A phenylalanine sits on a loop beside a short helix in intestinal fatty acid-binding protein, and that loop and helix form the core of the site for the antibody Fv followed here. All structures and binding outcomes below are a computer model's estimates, with nothing measured at the bench.

Target sequence: MAFDGAWKIDRNENYDKFMEKMGINVVKRKLAAHDNLKLIITQEGNKFTVKESSTFRNIEIVFELGVTFNYSLADGTELTGNWNLEGNKLVGKFQRVDNGKELNTVREIIGDEMVQTYVYEGVEAKRIFKKN

Starting antibody: VH: QITLKESGPTLVKPTQTLTLTCTVSGFSVANDGVHWIRQPPGKALEWLGVIFKYDIKLYNAAFMSRLTITKDNSKNQVVLTMNNMDPVDTATYYCARSTAIYLAQDYWGQGTLVTVSS VL: DIQMTQSPSSLSASVGDRVTITCKASQDIGKDLAWYQQKPGKAPKLLIYDASKRATGVPDRFSGSGYGTDFTFTISSLQPEDIATYFCQQVWGTPFTFGQGTKLEIK

Predicted starting complex, target first:
């Protein structure tokens, strides 16, 4: 499956401004700047298992395509939403529980990299992963 | 069982350097943050600094010129070094844990009183 | 630095009373506020984090609320063991400043 594998964060684009727009305090943004985020992704049909290892935590996230679930970001922000496949893109549509505002995200494979794009309140950021 | 314990001298002369060691058990200093906080007798708590995963350090700017926080992951210890001690630095010194998620200090050492006098 | 101003500086109440302590930040700190209990000769103990969440093992009578600059800490029914000094702390930005404390006594 196209997203399967062990992925390690390589670089970020505009991530500090995105986090600032999300209301993440400067201390957490400084910690996130040193983040060695790793994802281990396994897809079995419509079911995804994502093992996340970061500066903040180690967790396992299990979701099914099109099925709404709850997810806490590492800074403690609570989200509700789902992932869907739209062509070759893994599209995440989420809302913050605290204010109802949308956080939209897309994972796609470009060459040998996985690019995750985030959009929140008009601010776009990217996190680019390479196979580990 | 998470524990932290401060150790070091209890009496320091003015201008001397204070070195305190925080020895922890029940968690790893490689993964969680350790803060240093002090409390002058009868006064408010004063945050000094923190060291986190990846040796990320944040200091109170008022102390940054004379304060160093380091750690030794293999010994599960964090070290506070404060240069040029003055009688106004007399306080109980605490080390305390936090996670990176909510930054509040959820476990504290018992504290050690450091008196700075001639 | 972000200043944290607590009110009142001291209060006296009876067992079973509802006790309220306030903390005001000099700027918007969102929900990044904690409350601590400190008994004489002891280290502080975390009671509340993220303005309203109880720490592990903290009794239900302790609660917190607020967002931005104005925060409230409540003991719903005062117990004899609650005699202590209570502090707020902001964890929005360095230095992580504490309030001056509120000394709570029982009549």
């Amino acid at each position: 499956m196209a997203f399967d594998g062990a992925w390690k964060i390589d670089r970020n684009e505009n991530y500090d401004k995105f986090m600032e727009k999300m209301g993440i305090n400067v201390v957490k943004r400084k910690l996130a700047a040193h983040d060695n985020l790793k994802l281990i992704i396994t897809q079995e049909g419509n079911k995804f298992t994502v093992k996340e290892s970061s500066t903040f935590r180690n967790i396992e996230i299990v979701f099914e395509l099109g099925v709404t679930f709850n997810y806490s970001l590492a800074d403690g922000t609570e989200l509700t939403g789902n992932w869907n496949l739209e062509g070759n893109k893994l599209v995440g549509k989420f809302q913050r529980v605290d204010n109802g505002k949308e956080l939209n995200t897309v994972r796609e494979i470009i060459g040998d990299e996985m690019v995750q794009t985030y959009v929140y309140e008009g601010v776009e950021a990217k996190r680019i992963f390479k196979k580990n | 069982q998470i524990t932290l314990k401060e150790s070091g001298p209890t009496l320091v002369k003015p201008t001397q350097t204070l070195t305190l060691t925080c020895t922890v058990s029940g968690f790893s200093v490689a993964n969680d943050g350790v803060h240093w906080i002090r409390q002058p007798p009868g006064k408010a708590l004063e945050w000094l600094g923190v060291i986190f995963k990846y040796d990320i350090k944040l200091y109170n700017a008022a102390f940054m010129s004379r304060l160093t926080i380091t750690k030794d992951n293999s010994k599960n210890q964090v070290v506070l070094t404060m240069n040029n001690m003055d009688p106004v630095d007399t306080a109980t010194y605490y080390c305390a844990r936090s996670t990176a998620i909510y930054l509040a200090q959820d476990y504290w050492g018992q504290g050690t009183l450091v008196t700075v006098s001639s | 630095d972000i200043q944290m101003t607590q009110s009142p500086s001291s209060l006296s109440a009876s067992v079973g009373d509802r006790v309220t302590i306030t903390c005001k930040a000099s700027q918007d700190i969102g929900k990044d506020l904690a409350w601590y209990q400190q008994k004489p000769g002891k280290a502080p103990k975390l009671l509340i984090y993220d303005a309203s969440k109880r720490a592990t093992g903290v009794p239900d009578r302790f609660s917190g609320s607020g967002y931005g600059t104005d925060f409230t800490f409540t003991i719903s029914s005062l117990q004899p063991e609650d005699i202590a000094t209570y502090f707020c702390q902001q964890v929005w930005g360095t230095p992580f400043t504490f309030g001056q404390g509120t000394k709570l006594e029982i009549k």

Numbering runs sequentially along each chain, without an antibody scheme. Initially, the heavy chain covers the target's helix and neighboring Thr55 and Phe56, while the light chain meets target Asn25 and Val27. Each mutation is compared with the current lead, the best design so far.

## Arginine in CDR-H3

What does heavy-chain p.Ala100Arg do? The variant is predicted to bind more weakly. Alanine rests against target Phe56, but the model cannot place arginine reliably, so a poor fit for the long, charged side chain is only an inference.

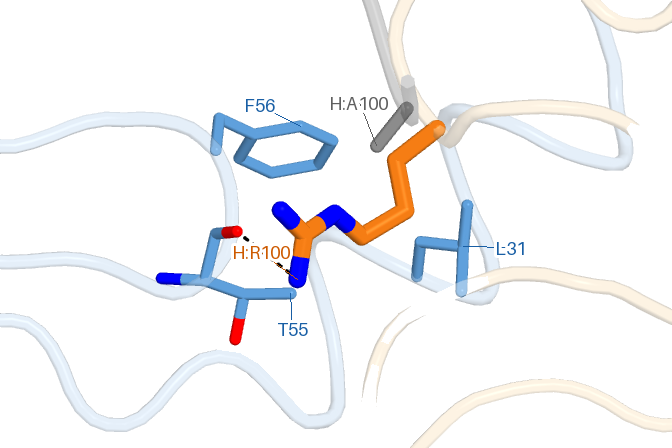
Heavy-chain p.Ala100Arg, with the old side chain in gray, the new in orange, and target Leu31, Thr55 and Phe56 in blue. Throughout, dashed lines are the polar contacts of just the one model drawn; only those that persist from model to model count as bonds in the text.

## Tyrosine in CDR-L3

How does light-chain p.Trp92Tyr fare? Predicted binding is about the same. Both rings lie against target Asn25, suggesting that either aromatic face can serve here. The current lead keeps tryptophan.

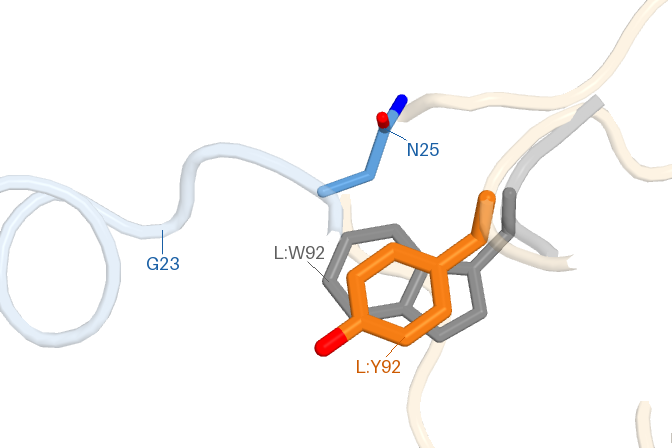
Light-chain p.Trp92Tyr with target Gly23 and Asn25.

## Isoleucine in CDR-H3

What about heavy-chain p.Ala100Ile? It is predicted to be harmful. Isoleucine keeps the contact with target Phe56 and adds Leu31 and Thr55, while light-chain Trp92 gains a backbone hydrogen bond with target Val26. These added contacts do not explain the decline.

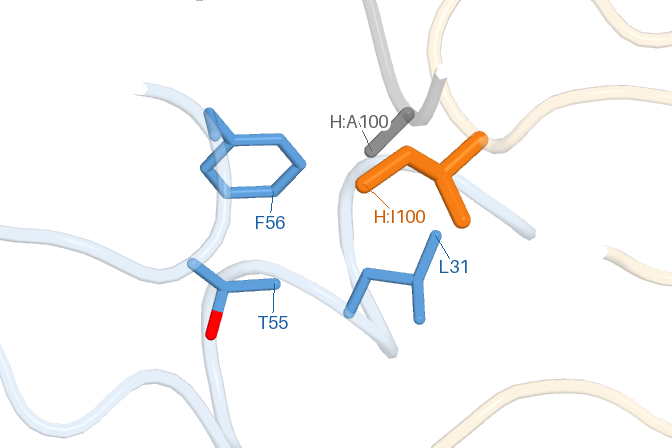
Heavy-chain p.Ala100Ile with target Leu31, Thr55 and Phe56.

## Aspartate in CDR-H3

How does a negative charge, heavy-chain p.Ala100Asp, compare? Predicted binding is weaker. Aspartate loses target Phe56 and only grazes Leu31, although light-chain Trp92 again gains its backbone bond to target Val26. A carboxylate probably pays a price for shedding water among these hydrophobic neighbors.

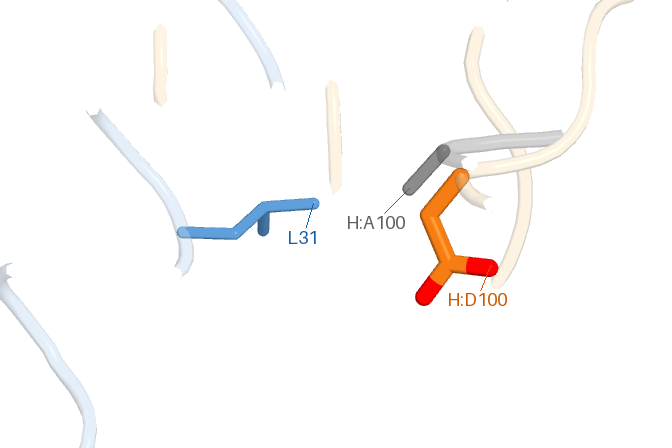
Heavy-chain p.Ala100Asp with target Leu31, the old binder superimposed on the new pose.

## Lysine in CDR-L1

What follows from light-chain p.Gly30Lys? It is predicted to be harmless, with no real gain. Neither residue makes a lasting contact with the target, which may be why the added length and charge matter little. Glycine stays.

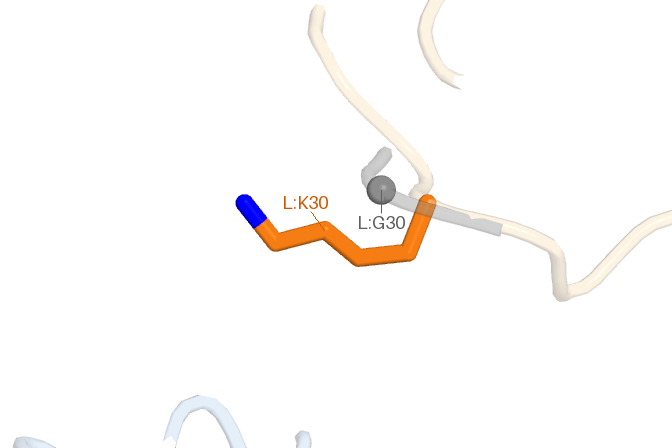
Light-chain p.Gly30Lys, with no target residue near enough to draw.

## Asparagine in CDR-H2

What happens with heavy-chain p.Lys53Asn? Predicted binding is essentially unchanged. Asparagine sits against target Thr55 as lysine does, so this contact seems not to need a positive charge. The starting design remains the current lead.

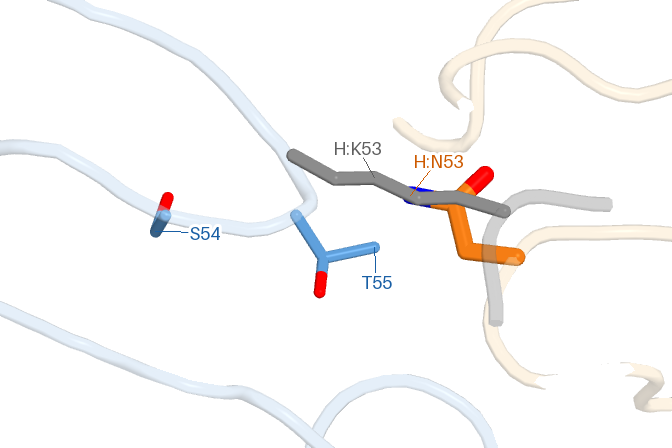
Heavy-chain p.Lys53Asn with target Ser54 and Thr55.

## Leucine in CDR-H3

How does the site respond to heavy-chain p.Ala100Leu? This variant is predicted to bind more weakly. Leucine meets target Leu31 in place of Phe56. Hydrophobic and charged replacements have now both fallen short, suggesting that alanine's small size is what suits this spot.

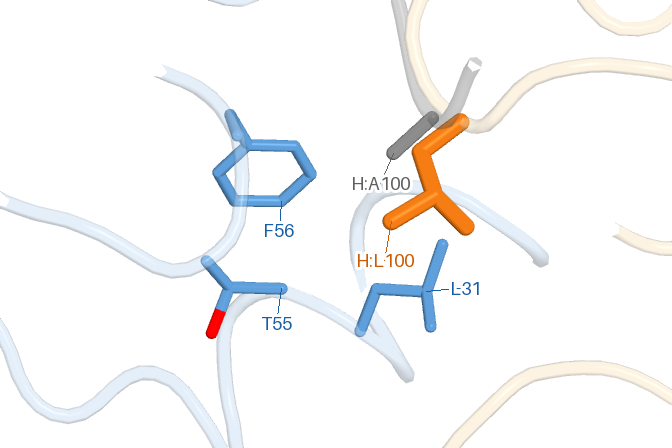
Heavy-chain p.Ala100Leu with target Leu31, Thr55 and Phe56.

## Alanine in CDR-H1

What does one added methyl group, heavy-chain p.Gly33Ala, do? The variant is predicted to bind more tightly and becomes the current lead.

Neither glycine nor alanine touches the target consistently, and the changes appear elsewhere. Heavy-chain Lys53 and Tyr54 settle against target Ser54, and that lysine also hydrogen bonds to target Asn58. Light-chain Lys31 no longer sits close to the like charge of target Lys28. Alanine restricts the backbone more than glycine does, so it may act by steadying the surrounding loops.

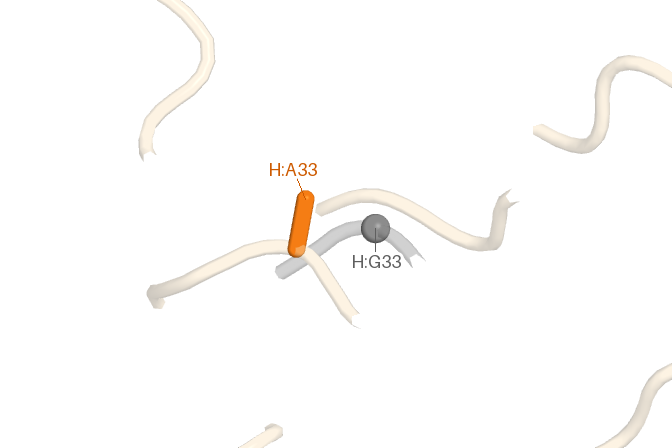
Heavy-chain p.Gly33Ala, with no target residue close enough to show.

## Isoleucine alongside heavy-chain Ala33

How does heavy-chain p.Ala100Ile behave in this new background? Predicted binding is far weaker. Isoleucine again adds target Leu31 and Thr55 to Phe56, but now the antibody shifts on the target. Heavy-chain Lys53 loses its hydrogen bonds to target Asn58 and the Ser54 backbone. New contacts, including a hydrogen bond from heavy-chain Tyr54 to target Thr55, apparently cannot compensate.

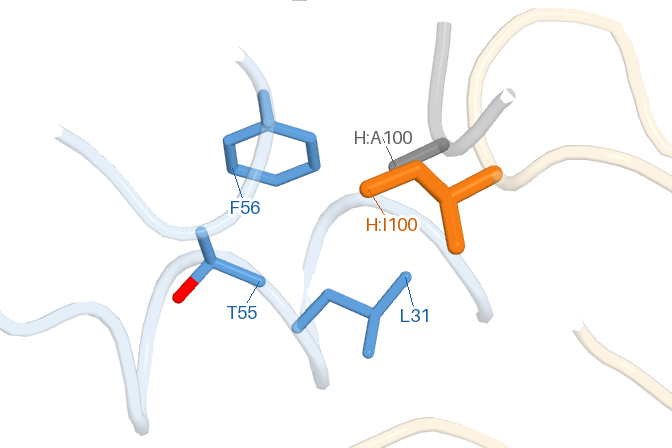
Heavy-chain p.Ala100Ile beside target Leu31, Thr55 and Phe56.

## Tryptophan in CDR-H3

What is the effect of heavy-chain p.Ile101Trp? It is predicted to be harmful. Tryptophan keeps the backbone hydrogen bond to target Lys28 and the contact with Arg57, and also reaches target Ala74 and Gly76. Meanwhile, light-chain Trp92 loses its packing against target Val26. Accommodating the large ring may disturb the fit elsewhere.

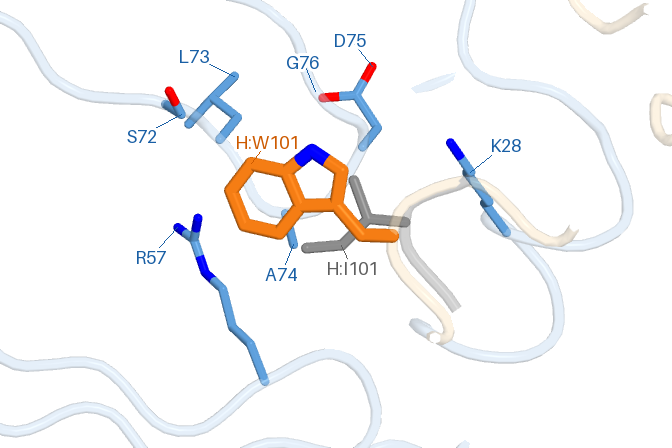
Heavy-chain p.Ile101Trp with target Lys28, Arg57 and Ser72 through Gly76.

## Glutamine in CDR-H3

And heavy-chain p.Ile101Gln? Predicted binding stays about level. Glutamine keeps the backbone bond to target Lys28 but leaves Arg57. It hydrogen bonds to target Ser72 and the backbone of Leu73 and Ala74, and lies along Ala74 through Gly76. Heavy-chain Tyr54 loses contact with target Ser54. The new bonds may only repay the lost packing and the cost of displacing water. Isoleucine stays.

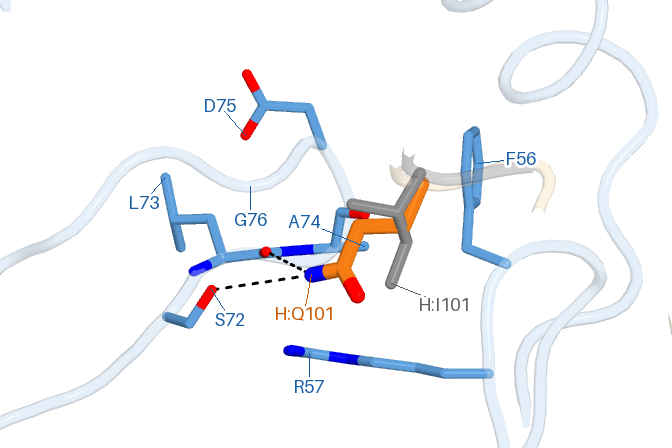
Heavy-chain p.Ile101Gln with target Phe56, Arg57 and Ser72 through Gly76.

## Leucine alongside heavy-chain Ala33

What does heavy-chain p.Ala100Leu do to the current lead? The variant is predicted to bind far more weakly. Leucine again trades target Phe56 for Leu31. Heavy-chain Lys53 loses its packing with target Ser54 and its bond to Asn58, heavy-chain Tyr54 leaves target Asn36, and light-chain Lys31 is back near target Lys28. The extra bulk seems to undo much of the arrangement that came with heavy-chain Ala33.

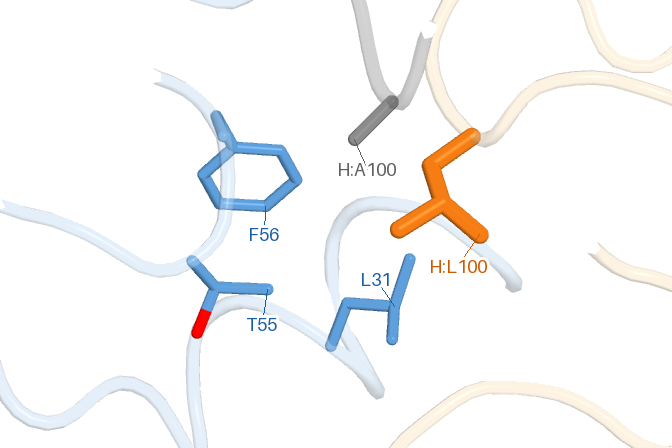
Heavy-chain p.Ala100Leu beside target Leu31, Thr55 and Phe56.

## Lysine in CDR-L3

Where does light-chain p.Trp92Lys leave the design? Predicted binding is weaker. In the current lead, tryptophan covers target Asn25 and Val26 and shares a backbone-to-backbone hydrogen bond with the latter. Lysine merely brushes these two and target Gly23, and that bond is gone. Given the earlier tolerance for tyrosine, a broad aromatic surface looks like the useful feature.

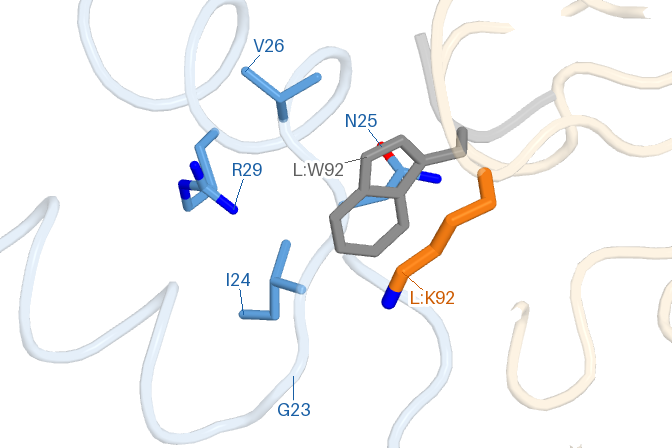
Light-chain p.Trp92Lys with target Gly23 through Val26 and Arg29.

## Aspartate in CDR-L3

What comes of light-chain p.Gly93Asp? It is predicted to be helpful, and it joins heavy-chain Ala33 in the current lead. Glycine only skims target Val27, whereas aspartate rests against target Val26. No salt bridge appears, so the benefit may come from added packing or a less flexible loop rather than from charge.

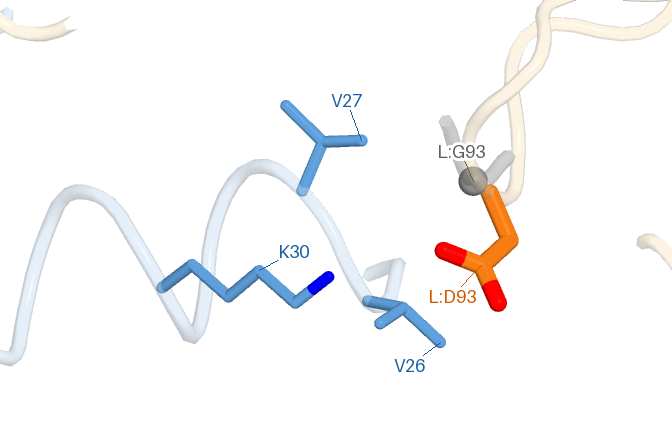
Light-chain p.Gly93Asp with target Val26, Val27 and Lys30.

## Glycine in CDR-H2

How does heavy-chain p.Ile56Gly turn out? Predicted binding is far weaker, so isoleucine stays. Its side chain leans on target Leu31, while glycine holds no lasting contact. Losing hydrophobic cover over the helix is a likely cause, and a looser loop may contribute.

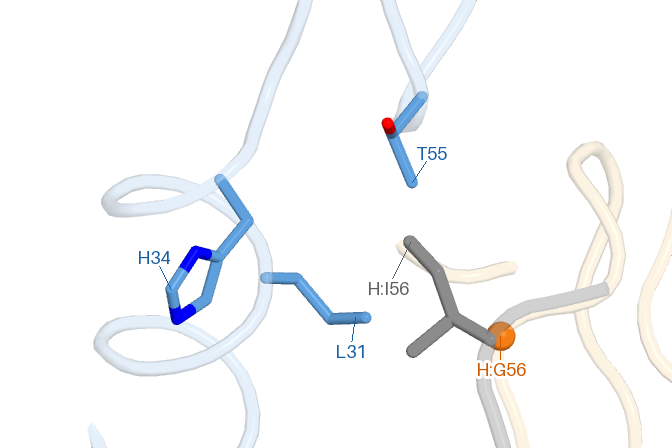
Heavy-chain p.Ile56Gly with target Leu31, His34 and Thr55.

## What this target wants

The best design carries heavy-chain p.Gly33Ala and light-chain p.Gly93Asp. It is predicted to bind far more tightly than the start, and its interface is modelled with confidence.

Final antibody: VH: QITLKESGPTLVKPTQTLTLTCTVSGFSVANDAVHWIRQPPGKALEWLGVIFKYDIKLYNAAFMSRLTITKDNSKNQVVLTMNNMDPVDTATYYCARSTAIYLAQDYWGQGTLVTVSS VL: DIQMTQSPSSLSASVGDRVTITCKASQDIGKDLAWYQQKPGKAPKLLIYDASKRATGVPDRFSGSGYGTDFTFTISSLQPEDIATYFCQQVWDTPFTFGQGTKLEIK

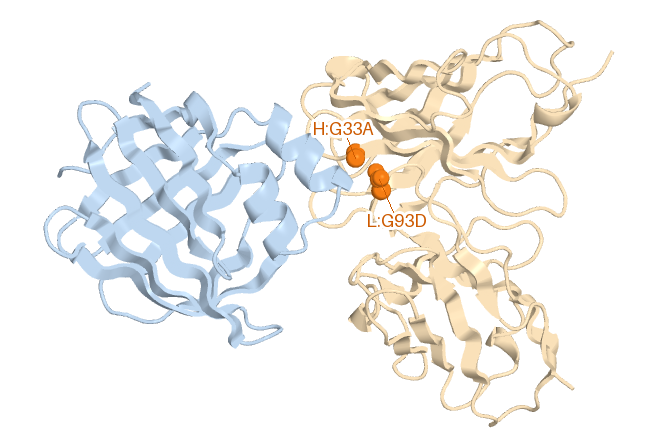
The final complex, with the target in pale blue, the antibody in pale orange, and side chains that differ from the start as orange spheres.

The predictions favor hydrophobic cover over the target's helix. Heavy-chain Phe52 and Ile56 meet target Leu31, while heavy-chain Leu58 and Leu103 and light-chain Phe96 gather around target Val27. Of these, only heavy-chain Ile56 is tested here.

At the start of the helix, target Asn25 forms hydrogen bonds with light-chain Asp32 and the backbone of light-chain Val91, both also untested. Nearby, the predictions prefer an aromatic ring at light-chain position 92 and aspartate over glycine at 93.

Against target Phe56, they favor a small alanine at heavy-chain position 100. Heavy-chain position 101 bonds to target Lys28 through its backbone and accepts isoleucine or glutamine. Away from direct contact, alanine is preferred to glycine at heavy-chain position 33.

The predictions argue against larger or charged residues at heavy-chain position 100, tryptophan at 101 and glycine at 56, and against lysine at light-chain position 92. On this surface, a side chain that touches more of the target can still weaken predicted binding, so each mutation needs to be judged across the whole interface.